Nanobody Substitutions against a PadR Regulator Domain

The surface covered by the nanobody was largely helical, with exposed hydrophobic side chains bordered by polar and charged ones. It belonged to a PadR N-terminal domain-containing transcription regulator from the TACK group. Every structure and outcome described here was computed, and none was measured.

Target sequence: MVEIVRSFLNTINTIIILWLLSVKPRHGYEIMKEIERLTGVSLNPGVVYPFLHRLEEEGFALSRRVKEKNKTRRCYFLTAEGKRLFNRLRSLFKKRLRVFAESLMYNSRSE

Starting nanobody: QVQLVESGGGLVQPGGSLRLSCAASGFFFEDYVMAWFRQAPGKEREGVSWLLVVIGRTTYVDSVKDRFTISRHNANNTVYLQMNMLKPEDTAIYYCAAIPFILDYRRSGPRYYWGQGTQVTVSS

In silico complex, binder last:
Amino acid sequence: MVEIVRSFLNTINTIIILWLLSVKPRHGYEIMKEIERLTGVSLNPGVVYPFLHRLEEEGFALSRRVKEKNKTRRCYFLTAEGKRLFNRLRSLFKKRLRVFAESLMYNSRSE
Amino acid sequence: QVQLVESGGGLVQPGGSLRLSCAASGFFFEDYVMAWFRQAPGKEREGVSWLLVVIGRTTYVDSVKDRFTISRHNANNTVYLQMNMLKPEDTAIYYCAAIPFILDYRRSGPRYYWGQGTQVTVSS
Repeated sequence: MVEIVRSFLNTINTIIILWLLSVKPRHGYEIMKEIERLTGVSLNPGVVYPFLHRLEEEGFALSRRVKEKNKTRRCYFLTAEGKRLFNRLRSLFKKRLRVFAESLMYNSRSE
Repeated sequence: QVQLVESGGGLVQPGGSLRLSCAASGFFFEDYVMAWFRQAPGKEREGVSWLLVVIGRTTYVDSVKDRFTISRHNANNTVYLQMNMLKPEDTAIYYCAAIPFILDYRRSGPRYYWGQGTQVTVSS
């Protein structure tokens, strides 16, 4: 039970990050701020940045240095493969939620 | 709890074939990279092959490319390593590993899960 719930939470955070990158290029700090706004939970930079780096290493994301006034910031966006990953994970998670919801409805109906 | 159990190791002649299996349980299979590592006597454990389960992407180290194939069972949480054209330098303990692909909000990096290993010996 706890393991399953933890897995759902981790999957949701992963999907949110991929979703945010699918909408437009974003700086890492924007991603963390948006996750906090959507979920109410602050993610640690030491968790988010290594994940973004893994996405880039695997070819699911690319990053560019973008000049913004007097600062240069690294901006991430999904590759075509990254968009396919996002859609696949979203589909699988939706299926997991459907199965869970059906289990709740079955118990509510009784035999 | 996460469990990985390898099988299929053994003694084989050079040029021969073996198929390793890894039965996995206790997690959502599609959230992981499933991998095979090996450790030869006196050497460090090294990665051999990886399967990103969610999209089916496979990766191999150059020394086994075109000889080894990582795959999965369609209906269960079993990963295979088909090893063909085996060479004496492939002799090692082979380990199944599960590596979380998805983000763990409580960890700075993925925690690896390991099987117990299975011995593969390629000798005349």

Residues are numbered sequentially along each chain, not by an antibody scheme. In the starting model, the nanobody's CDR1 lay against target Ser7, Thr11 and Arg96, and CDR2 covered Phe60, Leu85 and Arg88. CDR3 reached from Asn10 and Thr14 to Phe51 and Arg54. All substitutions were made in the nanobody, each trial starting from the best design so far, the current lead.

Trial 1. Valine in place of Leu103, in CDR3, was predicted to be strongly deleterious. Leucine had packed against target Val47 and Phe51 while its backbone hydrogen-bonded to Thr14. The variant could not be placed reliably on the target, perhaps because valine was too short to reach that hydrophobic patch.

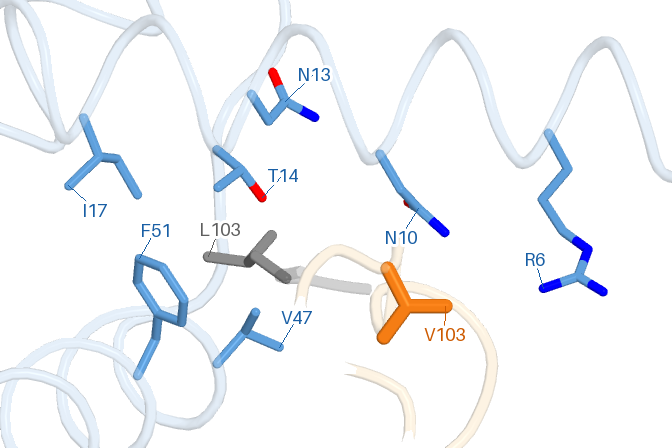
Valine in place of Leu103, laid onto the lead's pose near target Thr14, Val47 and Phe51, with the old side chain gray, the new one orange and target residues blue. Here and below, any dashes link polar atoms that lie close in one sampled model; a bond that most other predictions lack is treated as absent in the text.

Trial 2. With tyrosine in place of Pro100 in CDR3, predicted affinity was far lower. The proline backbone had hydrogen-bonded to target Arg54, and no dependable complex emerged without it. Proline restricts backbone rotation, so it may have held the loop in shape.

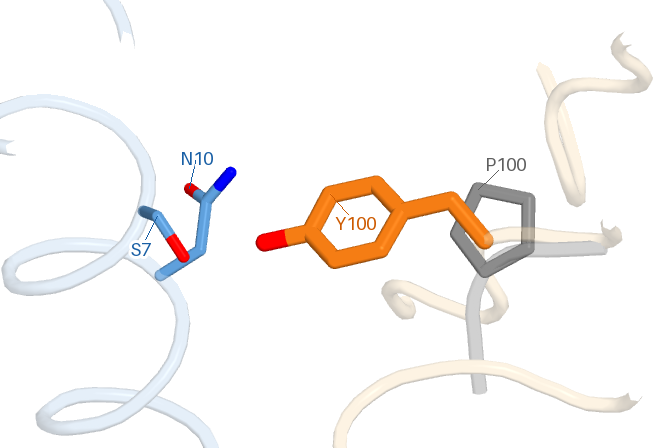
Tyrosine in place of Pro100, laid onto the lead's pose near target Ser7 and Asn10.

Trial 3. Tyrosine in place of Ile55, in CDR2, was computed to be highly unfavorable. Isoleucine had rested on target Phe60 and Leu85. The variant's position was uncertain, and a long ring with a polar tip may have fitted this nonpolar site poorly.

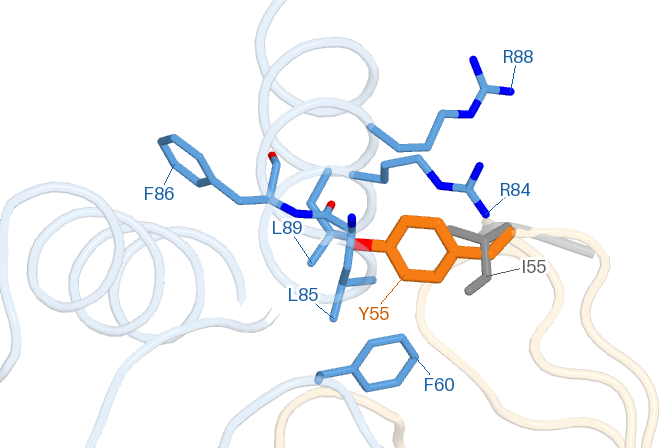
Tyrosine in place of Ile55, laid onto the lead's pose near target Phe60, Leu85 and Arg88.

Trial 4. Histidine in place of Arg57 and tyrosine in place of Ile102 together had a large negative predicted effect. Arg57, in CDR2, had formed a salt bridge and hydrogen bond with target Glu58 and lain against Phe60. Ile102, in CDR3, had touched Asn10, Thr11 and Thr14. Lost charge or added bulk could explain why no convincing complex formed.

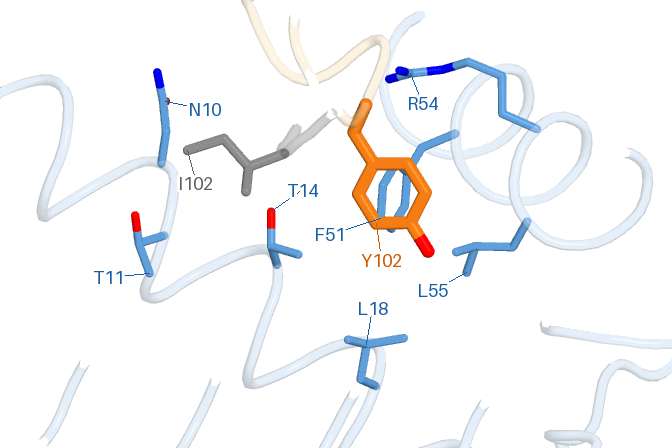
Tyrosine in place of Ile102, laid onto the lead's pose near target Asn10, Thr11 and Thr14.

Trial 5. Leucine in place of Ile102 was predicted to be beneficial. It kept the contacts with target Asn10, Thr11 and Thr14 and also reached Leu89. Branching farther from the backbone may have improved the fit enough to offset two lost backbone hydrogen bonds, from nanobody Phe101 to Arg54 and Tyr105 to Asn10. This variant became the current lead.

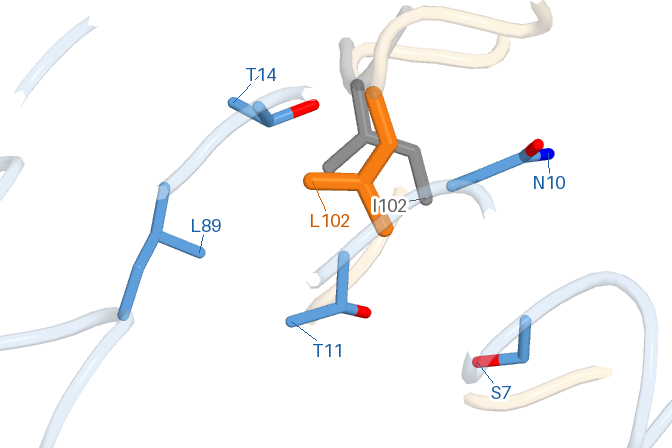
Leucine in place of Ile102, with target Asn10, Thr11, Thr14 and Leu89.

Trial 6. With tyrosine in place of Leu103 and glutamate in place of Arg111, both in CDR3, predicted affinity was higher. Leu103 had contacted target Thr14, Ile17, Val47 and Phe51. Tyr103 kept Val47 and hydrogen-bonded to Asn10 and, through its backbone, Arg54. Neither residue at 111 made a lasting contact.

The pose also shifted. Nanobody Leu102 left Asn10, Thr11 and Thr14 for Val47 and Phe51, while Pro100 met Asn10 and Asp31 gained a hydrogen bond to Thr11. Tyrosine's ability both to pack and to hydrogen-bond may have helped, but neither substitution was tested alone. Both entered the current lead.

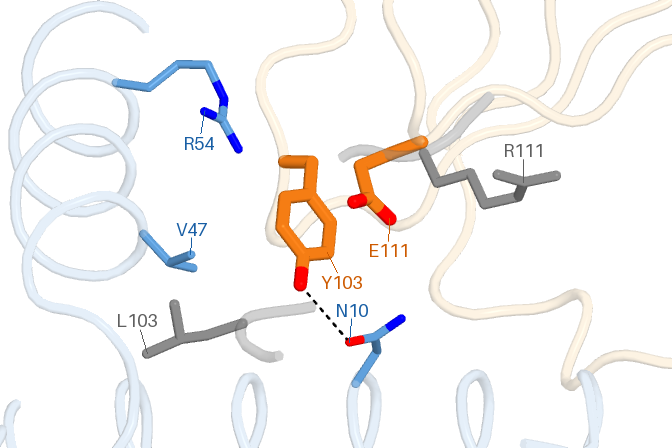
Tyrosine in place of Leu103 and glutamate in place of Arg111, with the old binder laid onto the new pose and target Asn10, Val47 and Arg54 drawn.

Trial 7. The predicted effect of phenylalanine in place of Leu102 was negative. Like leucine, it packed on target Val47 and Phe51 and made a backbone hydrogen bond to Arg54. Nanobody Val54 gained contact with Leu92, but Tyr103 lost Val47, suggesting that the larger ring crowded its neighbor. Leucine stayed.

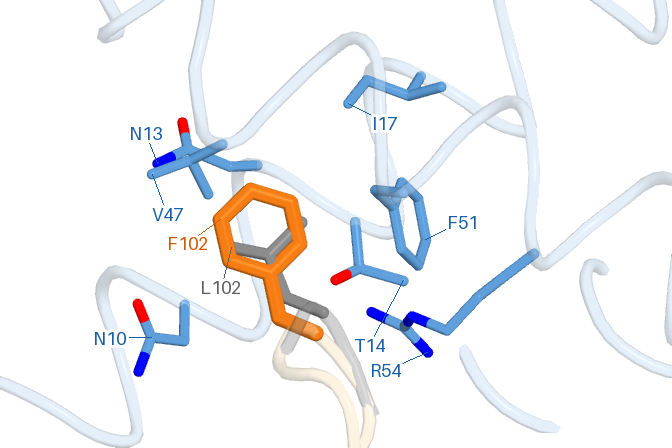
Phenylalanine in place of Leu102, with target Val47, Phe51 and Arg54.

Trial 8. Aspartate in place of Phe101, in CDR3, was computed to be very unfavorable. The ring had sat among target Phe51, Leu55, Phe60 and Leu85, with its backbone bonded to Arg54. No reliable pose remained, probably because a short, charged side chain neither fills such a pocket nor tolerates burial.

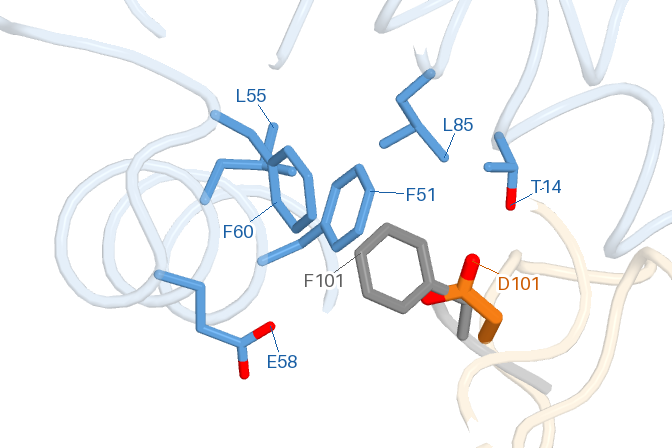
Aspartate in place of Phe101, laid onto the lead's pose near target Phe51, Leu55, Phe60 and Leu85.

Trial 9. Lysine in place of Phe101 also gave far lower predicted affinity, and the complex was again unresolved. Since both charges fared badly, the pocket probably required a nonpolar occupant, despite the nearby target Glu58.

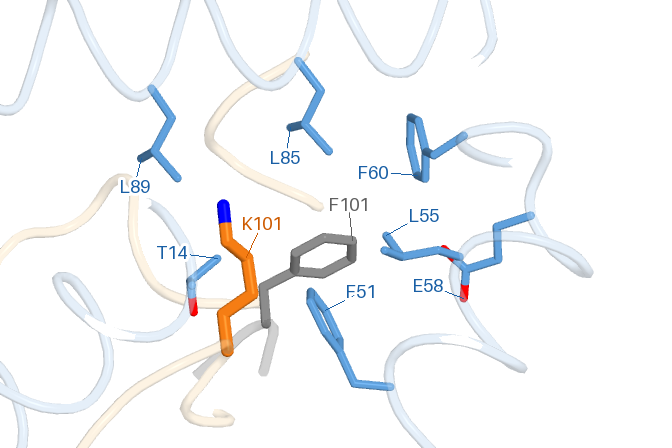
Lysine in place of Phe101, laid onto the lead's pose near target Phe51, Glu58 and Phe60.

Trial 10. Glycine in place of Pro100 was predicted to be severely deleterious. Proline now lay against target Asn10, and the variant found no well-defined position. With both a large residue and the smallest one doing poorly here, proline's rigidity seemed more important than size alone.

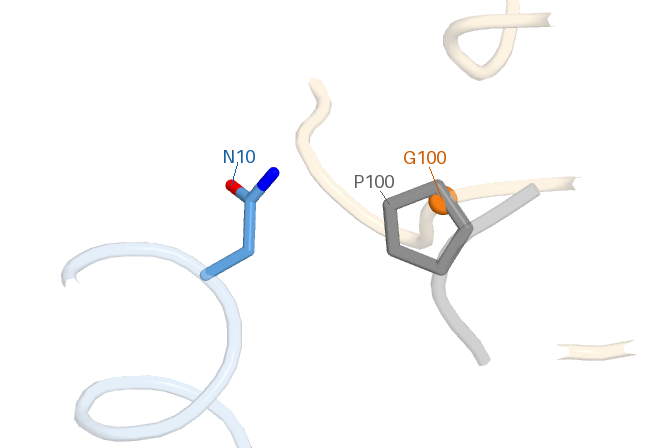
Glycine in place of Pro100, laid onto the lead's pose beside target Asn10.

Trial 11. Valine in place of Gly26, in CDR1, was predicted to be neutral. Glycine had only grazed target Ile4, and valine made no persistent contact. Neighboring Phe27 gained packing on Glu3 and Ile4 without evident benefit, and the current lead stood.

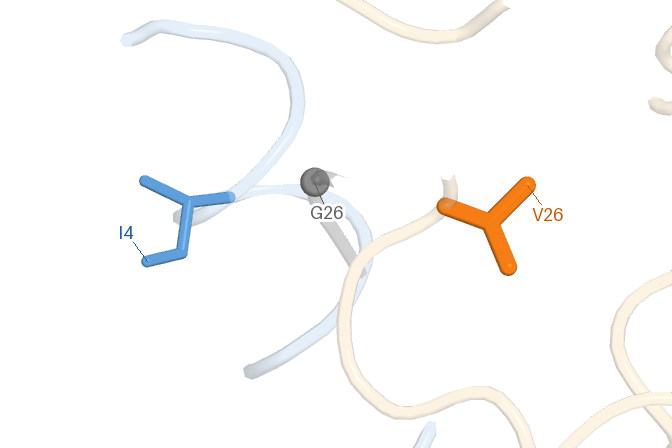
Valine in place of Gly26, near target Ile4.

Trial 12. For leucine in place of Phe101 with asparagine in place of Asp104, the predicted effect was strongly negative. The model could not settle on a complex. Asp104, in CDR3, had merely brushed target Arg54, so underfilling of the Phe101 pocket was the likelier cause, although the lost charge may have contributed.

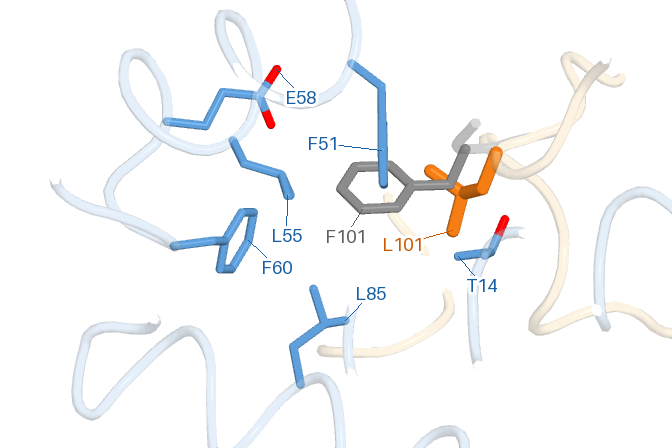
Leucine in place of Phe101, laid onto the lead's pose near target Phe51, Leu55, Phe60 and Leu85.

Trial 13. Proline in place of Phe101 and phenylalanine in place of Leu102 were computed to be highly unfavorable together, leaving no trustworthy pose. Phe102 alone had cost less in trial 7. The further decline therefore pointed to proline, which would remove the pocket-filling ring and constrain the backbone.

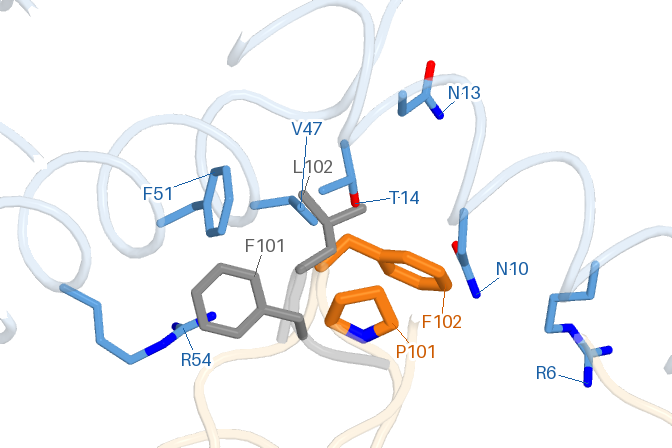
Proline in place of Phe101 and phenylalanine in place of Leu102, laid onto the lead's pose near target Val47, Phe51 and Arg54.

Trial 14. With leucine in place of Phe27 and asparagine in place of Phe101, predicted affinity was much lower. Phe27, in CDR1, had made only glancing contact with target Ser7. The absence of a dependable complex more plausibly reflected a small polar amide in the hydrophobic pocket, though the two effects were not separated.

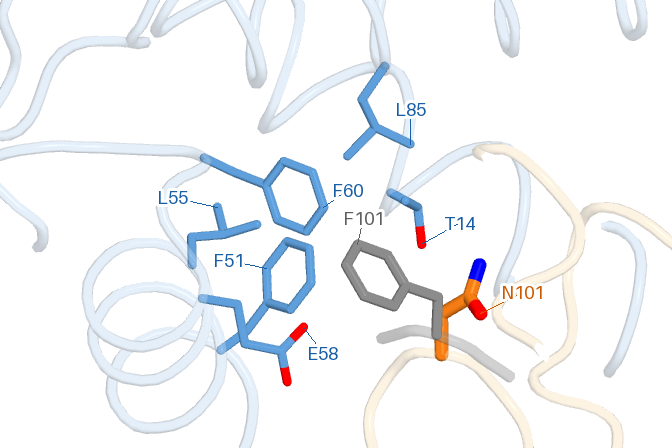
Asparagine in place of Phe101, laid onto the lead's pose near target Phe51, Leu55, Phe60 and Leu85.

Trial 15. Methionine in place of Phe29, in CDR1, left predicted affinity about the same. A marginal contact with target Arg96 disappeared. Elsewhere, nanobody Glu111 gained a salt bridge to Arg6 and Tyr113 lost a hydrogen bond to Glu3, changes that may have offset each other. Methionine was not retained.

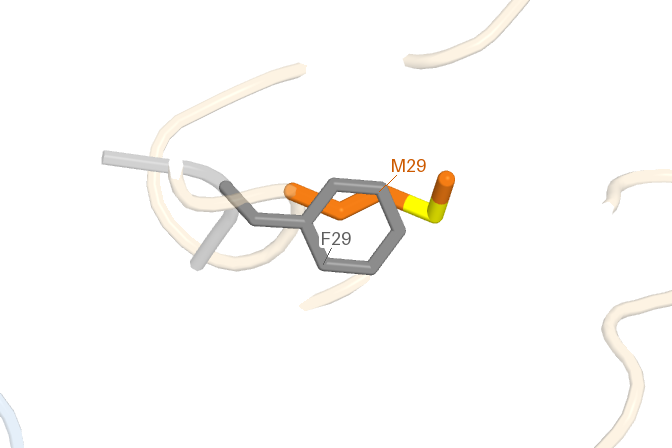
Methionine in place of Phe29, with no target residue close enough to be drawn.

Trial 16. Histidine in place of Pro100 with glutamine in place of Tyr103 was predicted to be strongly deleterious. His100 exchanged packing on target Asn10 for a hydrogen bond to Thr14. Gln103 kept the backbone bond to Arg54 but lost Asn10 and Val47.

Nanobody Phe101 slipped from Phe51 and Leu55 toward Leu89, and Leu102 traded Val47 for Leu55. Disturbed hydrophobic packing apparently outweighed the new polar contacts, which included a salt bridge from nanobody Arg57 to Glu58. Either substitution could have been responsible.

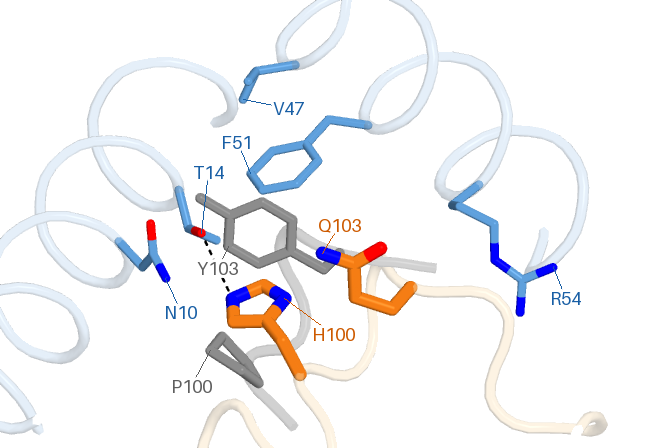
Histidine in place of Pro100 and glutamine in place of Tyr103, with target Asn10, Thr14, Val47 and Arg54.

Trial 17. Asparagine in place of Asp31, in CDR1, was computed to be favorable. Both residues hydrogen-bonded to target Thr11 and packed against Thr11 and Leu89, and neighboring Tyr32 now touched Ser7. Aspartate's initial salt bridge to Arg96 was already absent, so a neutral amide may have been easier to bury beside leucine. The current lead took up Asn31.

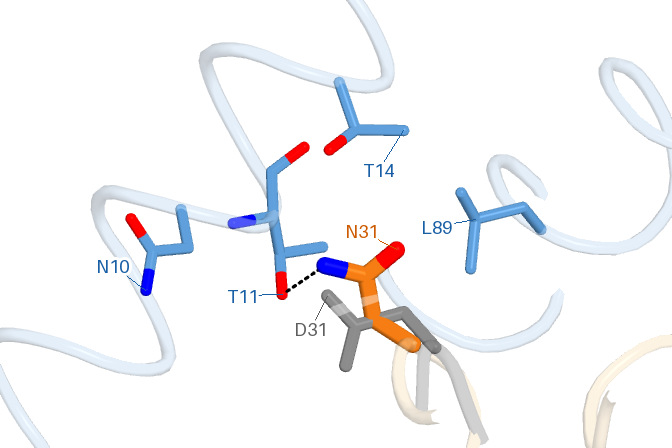
Asparagine in place of Asp31, with target Thr11 and Leu89.

Trial 18. Arginine in place of Asn31 had a large negative predicted effect. It lost the hydrogen bond to target Thr11 and the packing on Leu89, only skimming Ser7, Asn10 and Thr11. The pose shifted, costing nanobody Phe28 its contacts with Ser7 and Phe8, and Val2 its contact with Glu3. Although nanobody Arg57 regained its salt bridge to Glu58, the long, charged side chain at 31 seemed too big for its site.

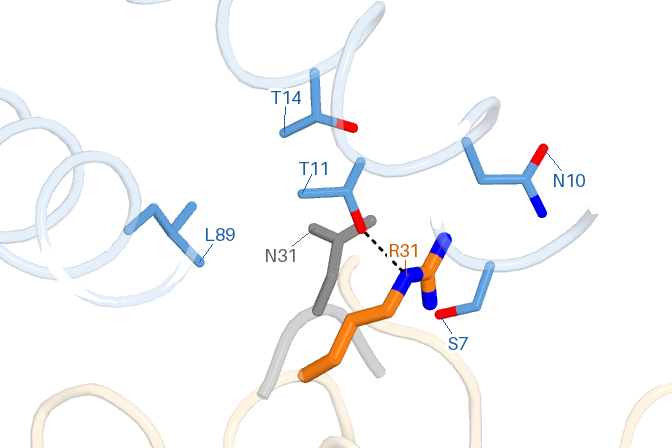
Arginine in place of Asn31, with target Ser7, Asn10, Thr11 and Leu89.

Trial 19. Isoleucine in place of Val33 (CDR1) and proline in place of Ser108 (CDR3) were together predicted to be neutral. Neither position engaged the target consistently before or after, although nanobody Phe101 gained contact with Thr14. The pair was not carried forward.

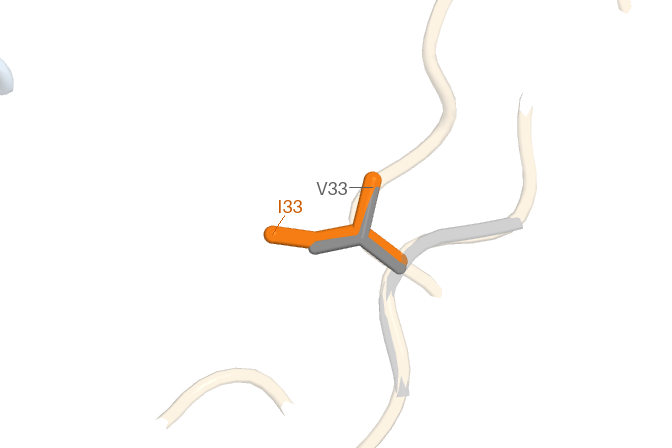
Isoleucine in place of Val33, with no target residue close enough to be drawn.

The best design overall came from trial 17 and carried Asn31, Leu102, Tyr103 and Glu111. Its interface was modelled with confidence, and its predicted affinity was far higher than that of the starting nanobody.

Final nanobody: QVQLVESGGGLVQPGGSLRLSCAASGFFFENYVMAWFRQAPGKEREGVSWLLVVIGRTTYVDSVKDRFTISRHNANNTVYLQMNMLKPEDTAIYYCAAIPFLYDYRRSGPEYYWGQGTQVTVSS

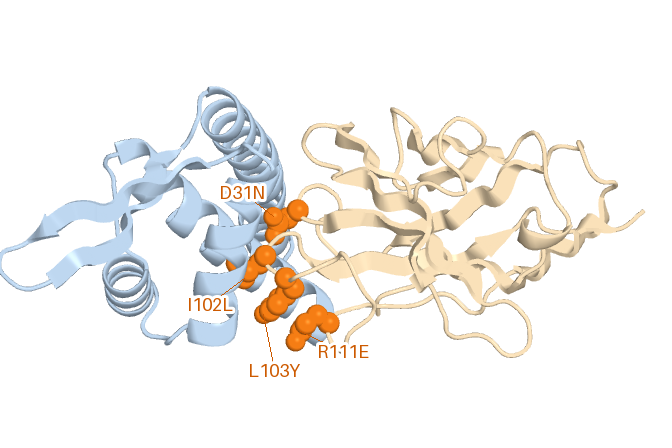
The final complex, with the target pale blue, the nanobody pale orange and the side chains that differ from the start as orange spheres.

The predictions favored a binder built around hydrophobic packing, with Phe101 filling the pocket of target Phe51, Leu55, Phe60 and Leu85. Around it they favored a rigid proline at 100, leucine at 102 against Val47 and Phe51, and a large residue such as tyrosine at 103, with the backbone of 101 to 103 hydrogen-bonding to Arg54. Compact, nonpolar Ile55 suited target Phe60 and Leu85, and a small neutral hydrogen-bonding residue at 31 suited Thr11. Nanobody Phe28, Val54 and Arg57 also carried the modelled interface, though none was tested alone.

The predictions argued against replacing Phe101, especially with a charge, and against replacing Pro100, shortening residue 103, or putting aromatic rings at 55 or 102 or arginine at 31. The substitutions tried at peripheral positions 26, 29, 33 and 108 offered no predicted gain.